# Minibinder mutations against a Salmonella conjugal transfer protein

The target is a conjugal transfer protein from Salmonella.

Target sequence: MKFYFVAVVMFFFVVNSAYAEKNKVDPNDPCDVYFCMAGMVYGNKSECQPAIKKFFSIQSFKKHHRFNPSKTFRERSKFLGQCSTADPAHVSKIMSKFGRMKG

Starting minibinder: DSETEIEIRKLIRIILAEIKNVKSERKREKFENLLRRAKKLQKRNRKLDEEIKREGKSKKSERKLDKIAEELDEAYEEHTKIFKSN

A model of the two together, with the target as the first chain:
Amino acid sequence: MKFYFVAVVMFFFVVNSAYAEKNKVDPNDPCDVYFCMAGMVYGNKSECQPAIKKFFSIQSFKKHHRFNPSKTFRERSKFLGQCSTADPAHVSKIMSKFGRMKG
Amino acid sequence: DSETEIEIRKLIRIILAEIKNVKSERKREKFENLLRRAKKLQKRNRKLDEEIKREGKSKKSERKLDKIAEELDEAYEEHTKIFKSN
């Protein structure tokens, strides 16, 4: 009886874990980065650290290591634009808030 | 408008949105201080742009432009530090 209860509970956790673990966020996938950055704007939490880190790692600099906000904005916009299913209005909101942020 | 003026103006708009939306009084005060810095930087840049229009570029004006660019870079970095702070 105790072993069957443990087995049923372990089966339930295994199924739920597989369902929950099936899609790790891929920071090189523009759609995963889009989804995670939309979550930062609209308050939806997920396991998004790699994607958020990727978005902010897209930066451009002028000479003497000076930050280039305009080129950074364009490069981040180009990256998110590779996601064909991204909502343009959501991309615009993400970019207005984060597109020029240093780091 | 110069590229530097455009980037100062964008930063000011970003800071104003932060002041409107931030819940922490401490962070709001930091953003308000940064806004004052950015507005002073804008005033200096506009004076320098007018000086260059009247008199042309010189070694002095290029040094002033470089100082403004450095301060603008520092202001963008400060915005991120304030945004990420607790």

Every structure and binding effect described here is a computational prediction, not a measurement.

## Around the target's K62, R66 and M101

What is A69->E, in the binder's third helix, likely to do to binding?

Result: Likely enhance it, by a wide margin. The small A69 only grazes the target's R66, whereas E69 lies against R66 and forms a salt bridge with the target's K62. A longer, negative side chain seems well suited to these two positive neighbours. This design becomes the current lead, on which further mutations are made.

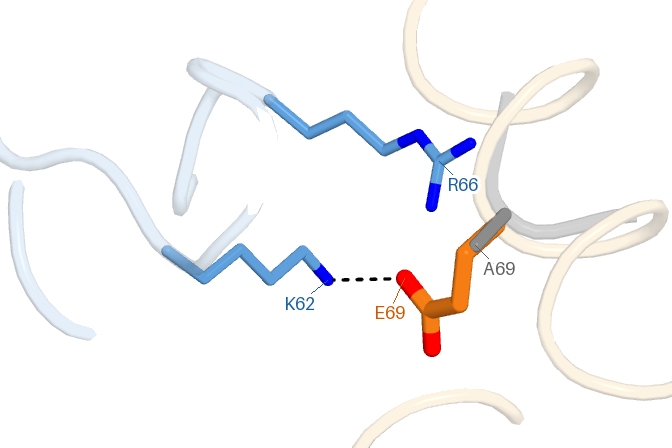
A69->E beside the target's K62 and R66, with the old side chain in gray, the new one in orange and target residues in blue. Here and below, any dashes link polar atoms that lie close in one sampled model; the text follows the consensus of the predictions, so the two can differ.

Is I14->M, in the binder's first helix, positive, negative or null for affinity?

Result: Positive, most likely. I14 rests against the target's R100, and M14 keeps that contact while also reaching the target's M101. Methionine is longer and more flexible than isoleucine, which probably lets it cover more nonpolar surface. The mutation joins the current lead.

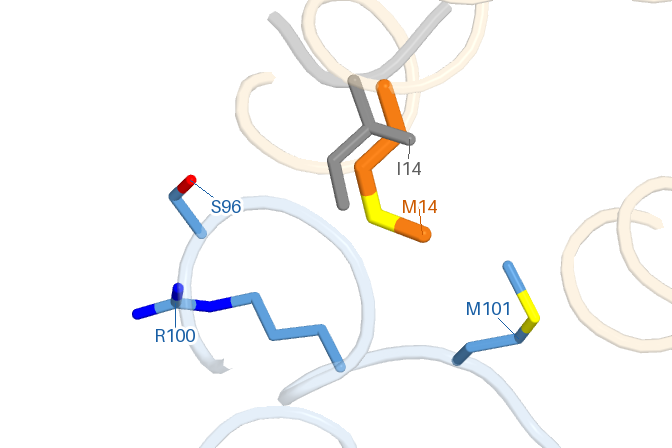
I14->M with the target's S96, R100 and M101.

A design with D66->P and F83->Y, both in the third helix, binds better than the current lead: agree or disagree?

Result: Disagree; it is predicted to bind worse. D66 forms a salt bridge with the target's R66, which P66 hardly reaches, and the binder's E69 shifts its own bridge from the target's K62 to R66. Y83 meets the target's F98 and M101 just as F83 does. Proline removes a charge and tends to strain helices, so it is the likelier cause, but this design cannot separate the two mutations. Neither is kept.

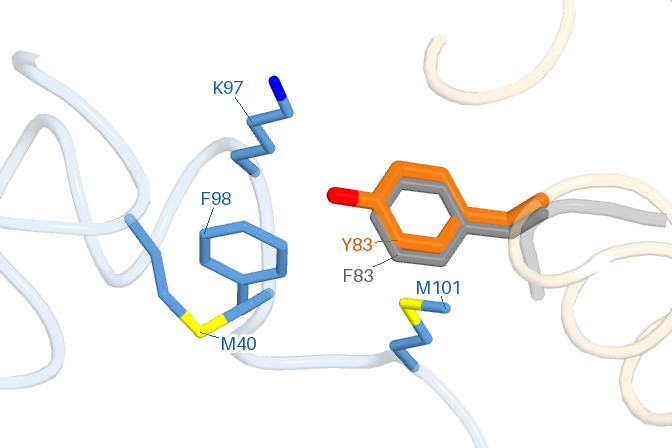
F83->Y with the target's M40, K97, F98 and M101.

## The margins of the interface

Which binds the target more strongly, the design with L16->E in the first helix or the current lead?

Result: The current lead is predicted to, by far. Neither L16 nor E16 makes lasting contact with the target, so the interface does not explain the loss. Leucine may help hold the binder's helices together, a job that a charged side chain would do poorly.

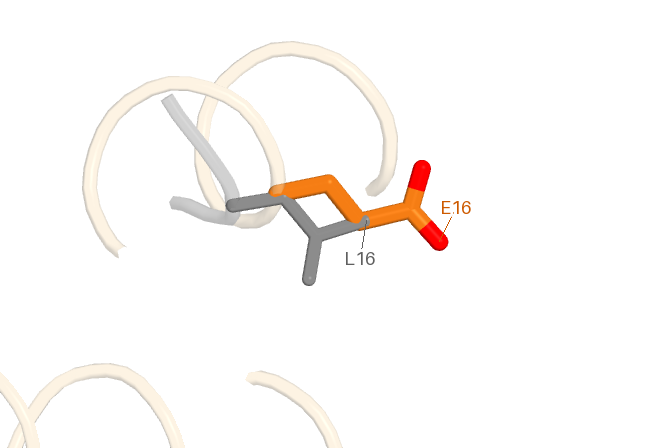
L16->E in the binder, with no target residue near enough to be drawn.

How does E3->N, near the start of the first helix, compare with the current lead?

Result: It probably underperforms it badly. In the current lead, E3 only brushes the target's N68 and S70, and N3 has no persistent partner. Such light contacts hardly account for so large a drop, though losing a negative charge near a basic target surface may contribute.

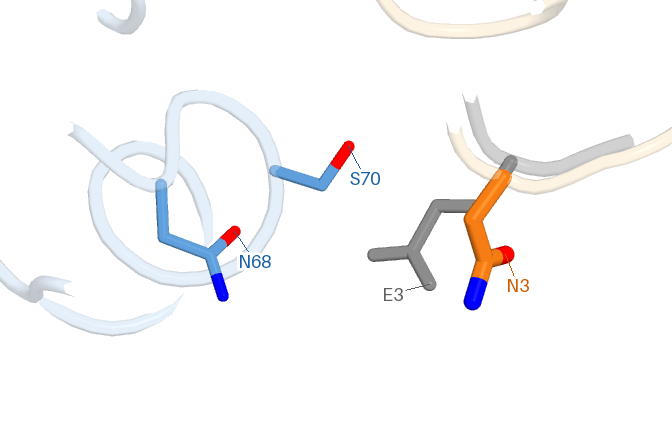
E3->N with the target's N68 and S70.

## The target's arginines, R66 and R100

What is the binding verdict on D66->W in the third helix?

Result: Unfavorable, with weaker binding expected. W66 lies against the target's R66 but cannot replace the salt bridge that D66 makes there. The binder also loses the bridge from E69 to the target's K62 and the hydrogen bond from K84 to the backbone of the target's G103. Aromatic bulk seems a poor substitute for the small acid.

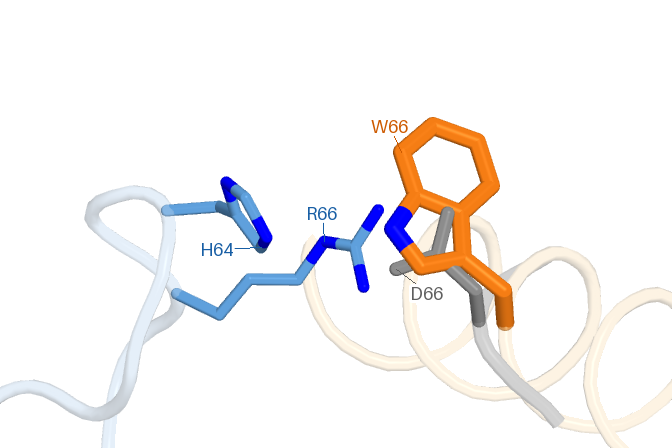
D66->W with the target's H64 and R66.

What is K10->D, in the first helix, likely to do to binding?

Result: Likely nothing. K10 touches the target's R100, placing two positive charges close together, and D10 turns that contact into a salt bridge. However, the binder's R13 now sits near R100, so one repulsion may simply replace another. The current lead keeps K10.

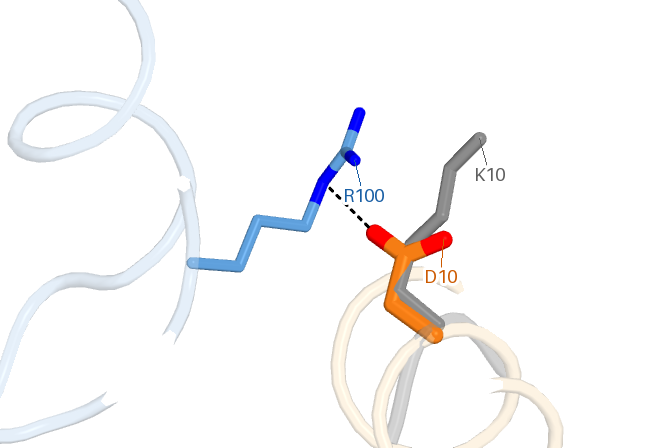
K10->D with the target's R100.

## Along the target's K62 to P69 stretch

Does Y76->V, in the third helix, rate as positive, negative or null for affinity?

Result: Strongly negative, most likely. Y76 nestles against the target's F67, P69 and R100. With V76, the binder cannot be placed reliably on the target, so its new contacts are unknown. A short, branched valine probably cannot fill the space the ring occupies.

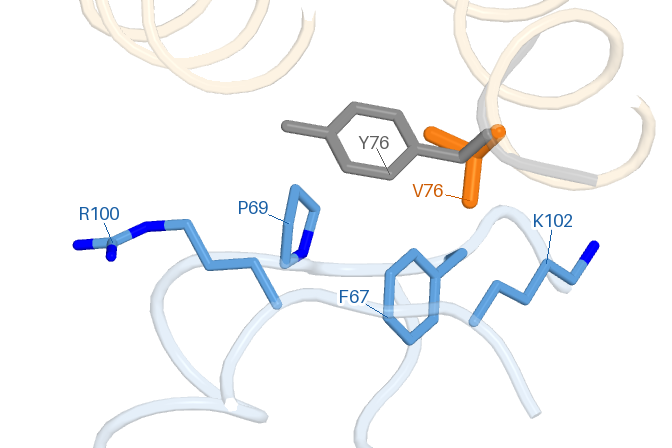
Y76->V laid onto the earlier design's pose, with the target's F67, P69, R100 and K102.

E69->Y, in the third helix, makes a better binder than the current lead: agree or disagree?

Result: Disagree; its modelled binding is weaker. Y69 leans on the target's K62 and R66, but the salt bridge from E69 to K62 is gone. A new contact between the binder's E70 and the target's R66 does not make up the difference. Charge appears to matter more than contact area at position 69.

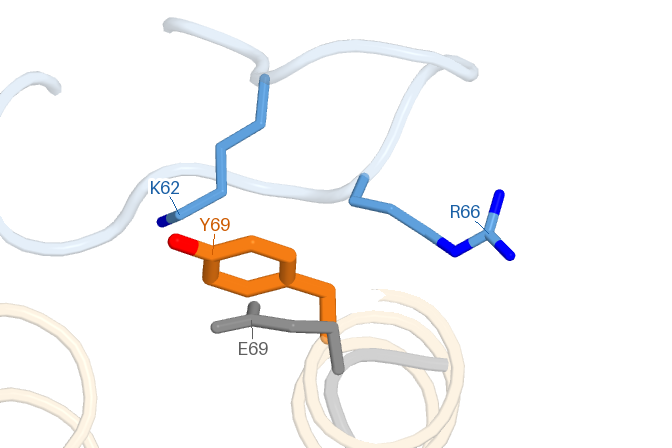
E69->Y with the target's K62 and R66.

Which ranks higher for binding, the design with D73->E in the third helix or the current lead?

Result: The current lead is expected to bind much more strongly. D73 touches the target's R66, hydrogen-bonds to the backbone of its F67 and forms a salt bridge with its K102. E73 retains all of this and also presses against F67, so the contacts offer no clear explanation. Perhaps the spacing fits aspartate so closely that an extra methylene introduces strain.

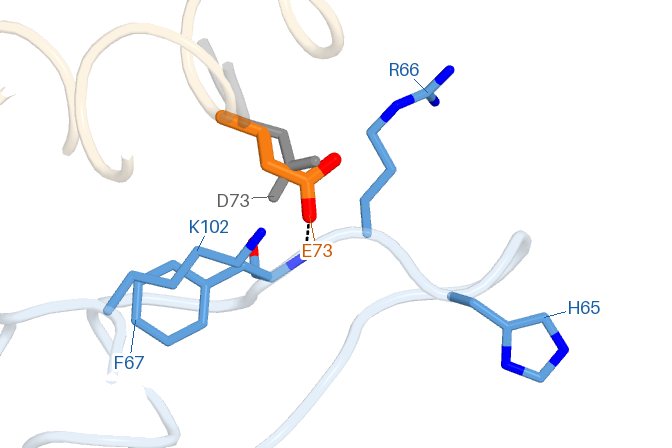
D73->E with the target's H65, R66, F67 and K102.

How does the binder fare with Y76->F in the third helix, relative to the current lead?

Result: It probably falls far short. Phenylalanine retains the ring that Y76 sets against the target's F67, P69 and R100, yet no dependable bound arrangement emerges. Only the hydroxyl is missing, which suggests that it matters, although no hydrogen bond from Y76 is evident. Taken with the valine design, this points to a need for tyrosine itself.

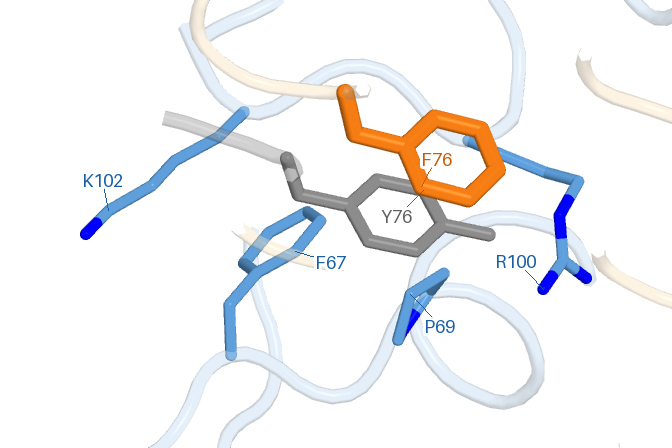
Y76->F with the target's F67, P69, R100 and K102.

What is the verdict on D66->E in the third helix?

Result: Unfavorable, with weaker predicted binding. E66 preserves the salt bridge to the target's R66 and adds a hydrogen bond to the target's H64, so the contacts alone do not explain the decline. The longer side chain may cost more to hold in place. Alongside proline and tryptophan, it suggests that both charge and short reach count here.

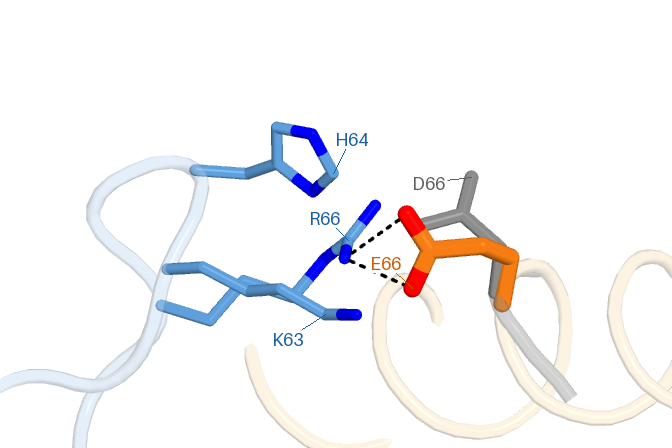
D66->E with the target's K63, H64 and R66.

## Around the target's K97 to G103 tail

What is F83->E, near the end of the third helix, likely to do to binding?

Result: Likely diminish it sharply. F83 sits against the target's F98 and M101, while the E83 design has no trustworthy position on the target. A carboxylate is costly to pull out of water, and these nonpolar partners presumably offer little in return.

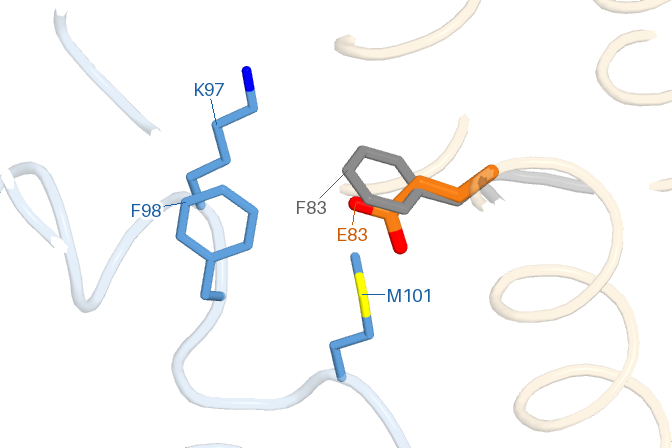
F83->E laid onto the earlier design's pose, with the target's K97, F98 and M101.

Are E77->S and K84->F, made together in the third helix, positive, negative or null for affinity?

Result: Positive, most likely. S77 makes a hydrogen bond to the target's K102 in place of the packing and salt bridge of E77. F84 gives up the hydrogen bond from K84 to the target's G103 backbone and settles against the target's M40, F56 and M101. The binder's Y76 and F83 also gain contacts with the target's K102 and K97, respectively. Covering the hydrophobic patch is a plausible source of the gain, but neither mutation is tested alone. Both enter the current lead.

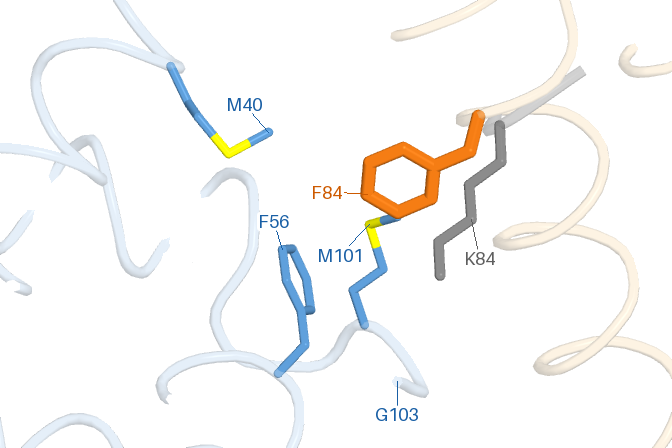
K84->F with the target's M40, F56, M101 and G103.

N21->E, in the first helix, improves on the current lead: agree or disagree?

Result: Disagree; computed binding is worse. N21 has no regular contact with the target, whereas E21 forms a salt bridge with the target's K97. That added contact does not explain the loss, though exposed salt bridges often contribute little because water competes for both charges.

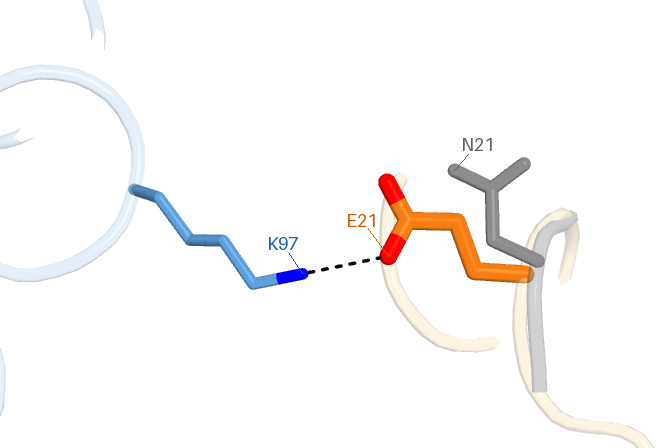
N21->E with the target's K97.

## The target's K62 patch and K97 to M101 patch

Which binds more strongly, the design with E69->W in the third helix or the current lead?

Result: The current lead, according to the prediction. E69 forms a salt bridge with the target's K62 and touches its R66, while W69 only rests against K62. The binder's first helix also changes partners: E3 takes over a bridge to K62 from E7, which now hydrogen-bonds to the target's S70. As with tyrosine, a ring seems unable to stand in for the acid.

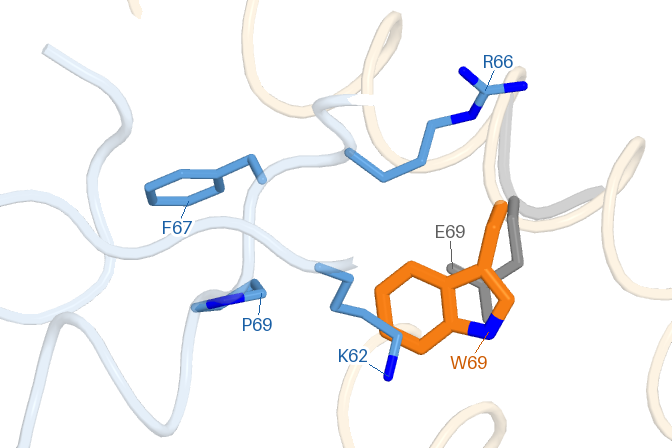
E69->W with the target's K62, R66, F67 and P69.

How does F83->Y on its own, in the third helix, compare with the current lead?

Result: It probably matches it. Both rings contact the target's K97, F98 and M101, and the binder's E69 loses its contact with the target's R66 at no apparent net cost. This tolerance hints that D66->P drives the loss in the earlier paired design, although the surrounding sequence now differs. F83 stays.

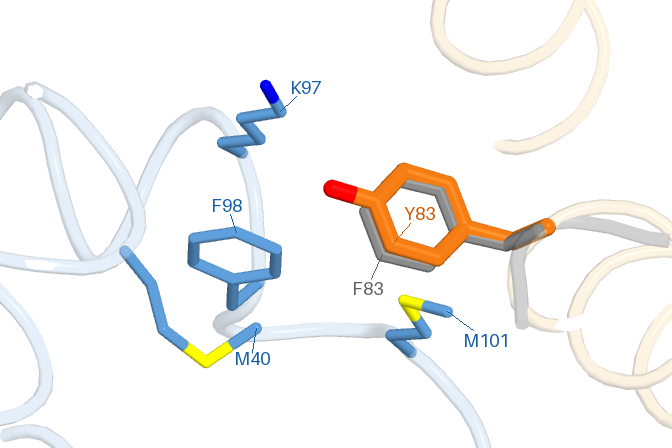
F83->Y alone, with the target's M40, K97, F98 and M101.

What is the binding verdict on E7->D with K10->A, both in the first helix?

Result: Indifferent, with no real change predicted. Like E7, D7 forms a salt bridge with the target's K62 and touches its P69, and it adds a hydrogen bond to the target's S70. A10 removes the positive charge beside the target's R100 but also most of the contact there, and the binder's M14 loses touch with the target's M101. These gains and losses may cancel. Neither mutation is kept.

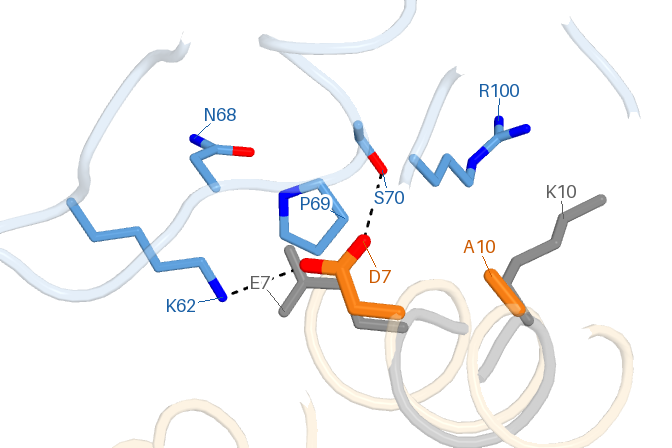
E7->D and K10->A with the target's K62, N68, P69, S70 and R100.

## The whole interface

The best design overall carries I14->M, A69->E, E77->S and K84->F, and is predicted to bind far better than the starting minibinder.

Final sequence: DSETEIEIRKLIRMILAEIKNVKSERKREKFENLLRRAKKLQKRNRKLDEEIKREGKSKKSERKLDKIEEELDEAYSEHTKIFFSN

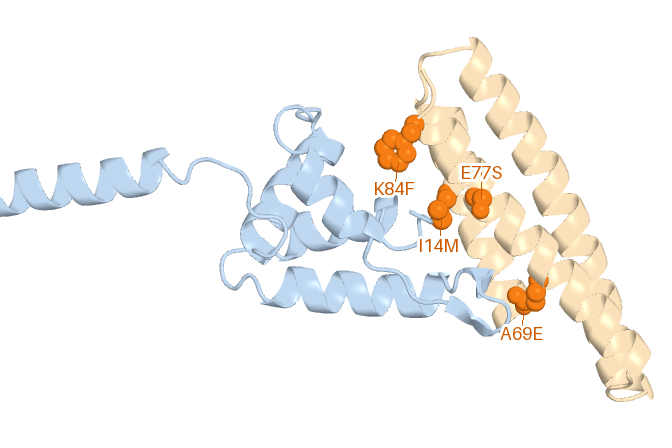
The final complex, with the target in pale blue, the binder in pale orange and side chains that differ from the start as orange spheres.

What does this target want from a binder? The predictions favor a row of acids on the third helix facing the target's K62, R66 and K102: aspartate at 66, glutamate at 69 and aspartate at 73. They also favor tyrosine at binder position 76, against the target's F67 and P69.

Around the target's M101, they favor nonpolar side chains: methionine at binder position 14, phenylalanine or tyrosine at 83, and phenylalanine at 84 when paired with serine at 77. The binder's E3 and L16 look worth keeping despite little or no direct contact, while positions 7 and 10 tolerate the mutations tried.

The predictions argue against lengthening the aspartates at 66 and 73, trading the acids at 66 or 69 for aromatic rings, replacing Y76 even with phenylalanine, and placing glutamate at 16, 21 or 83. An added salt bridge or hydrogen bond does not by itself ensure better predicted binding.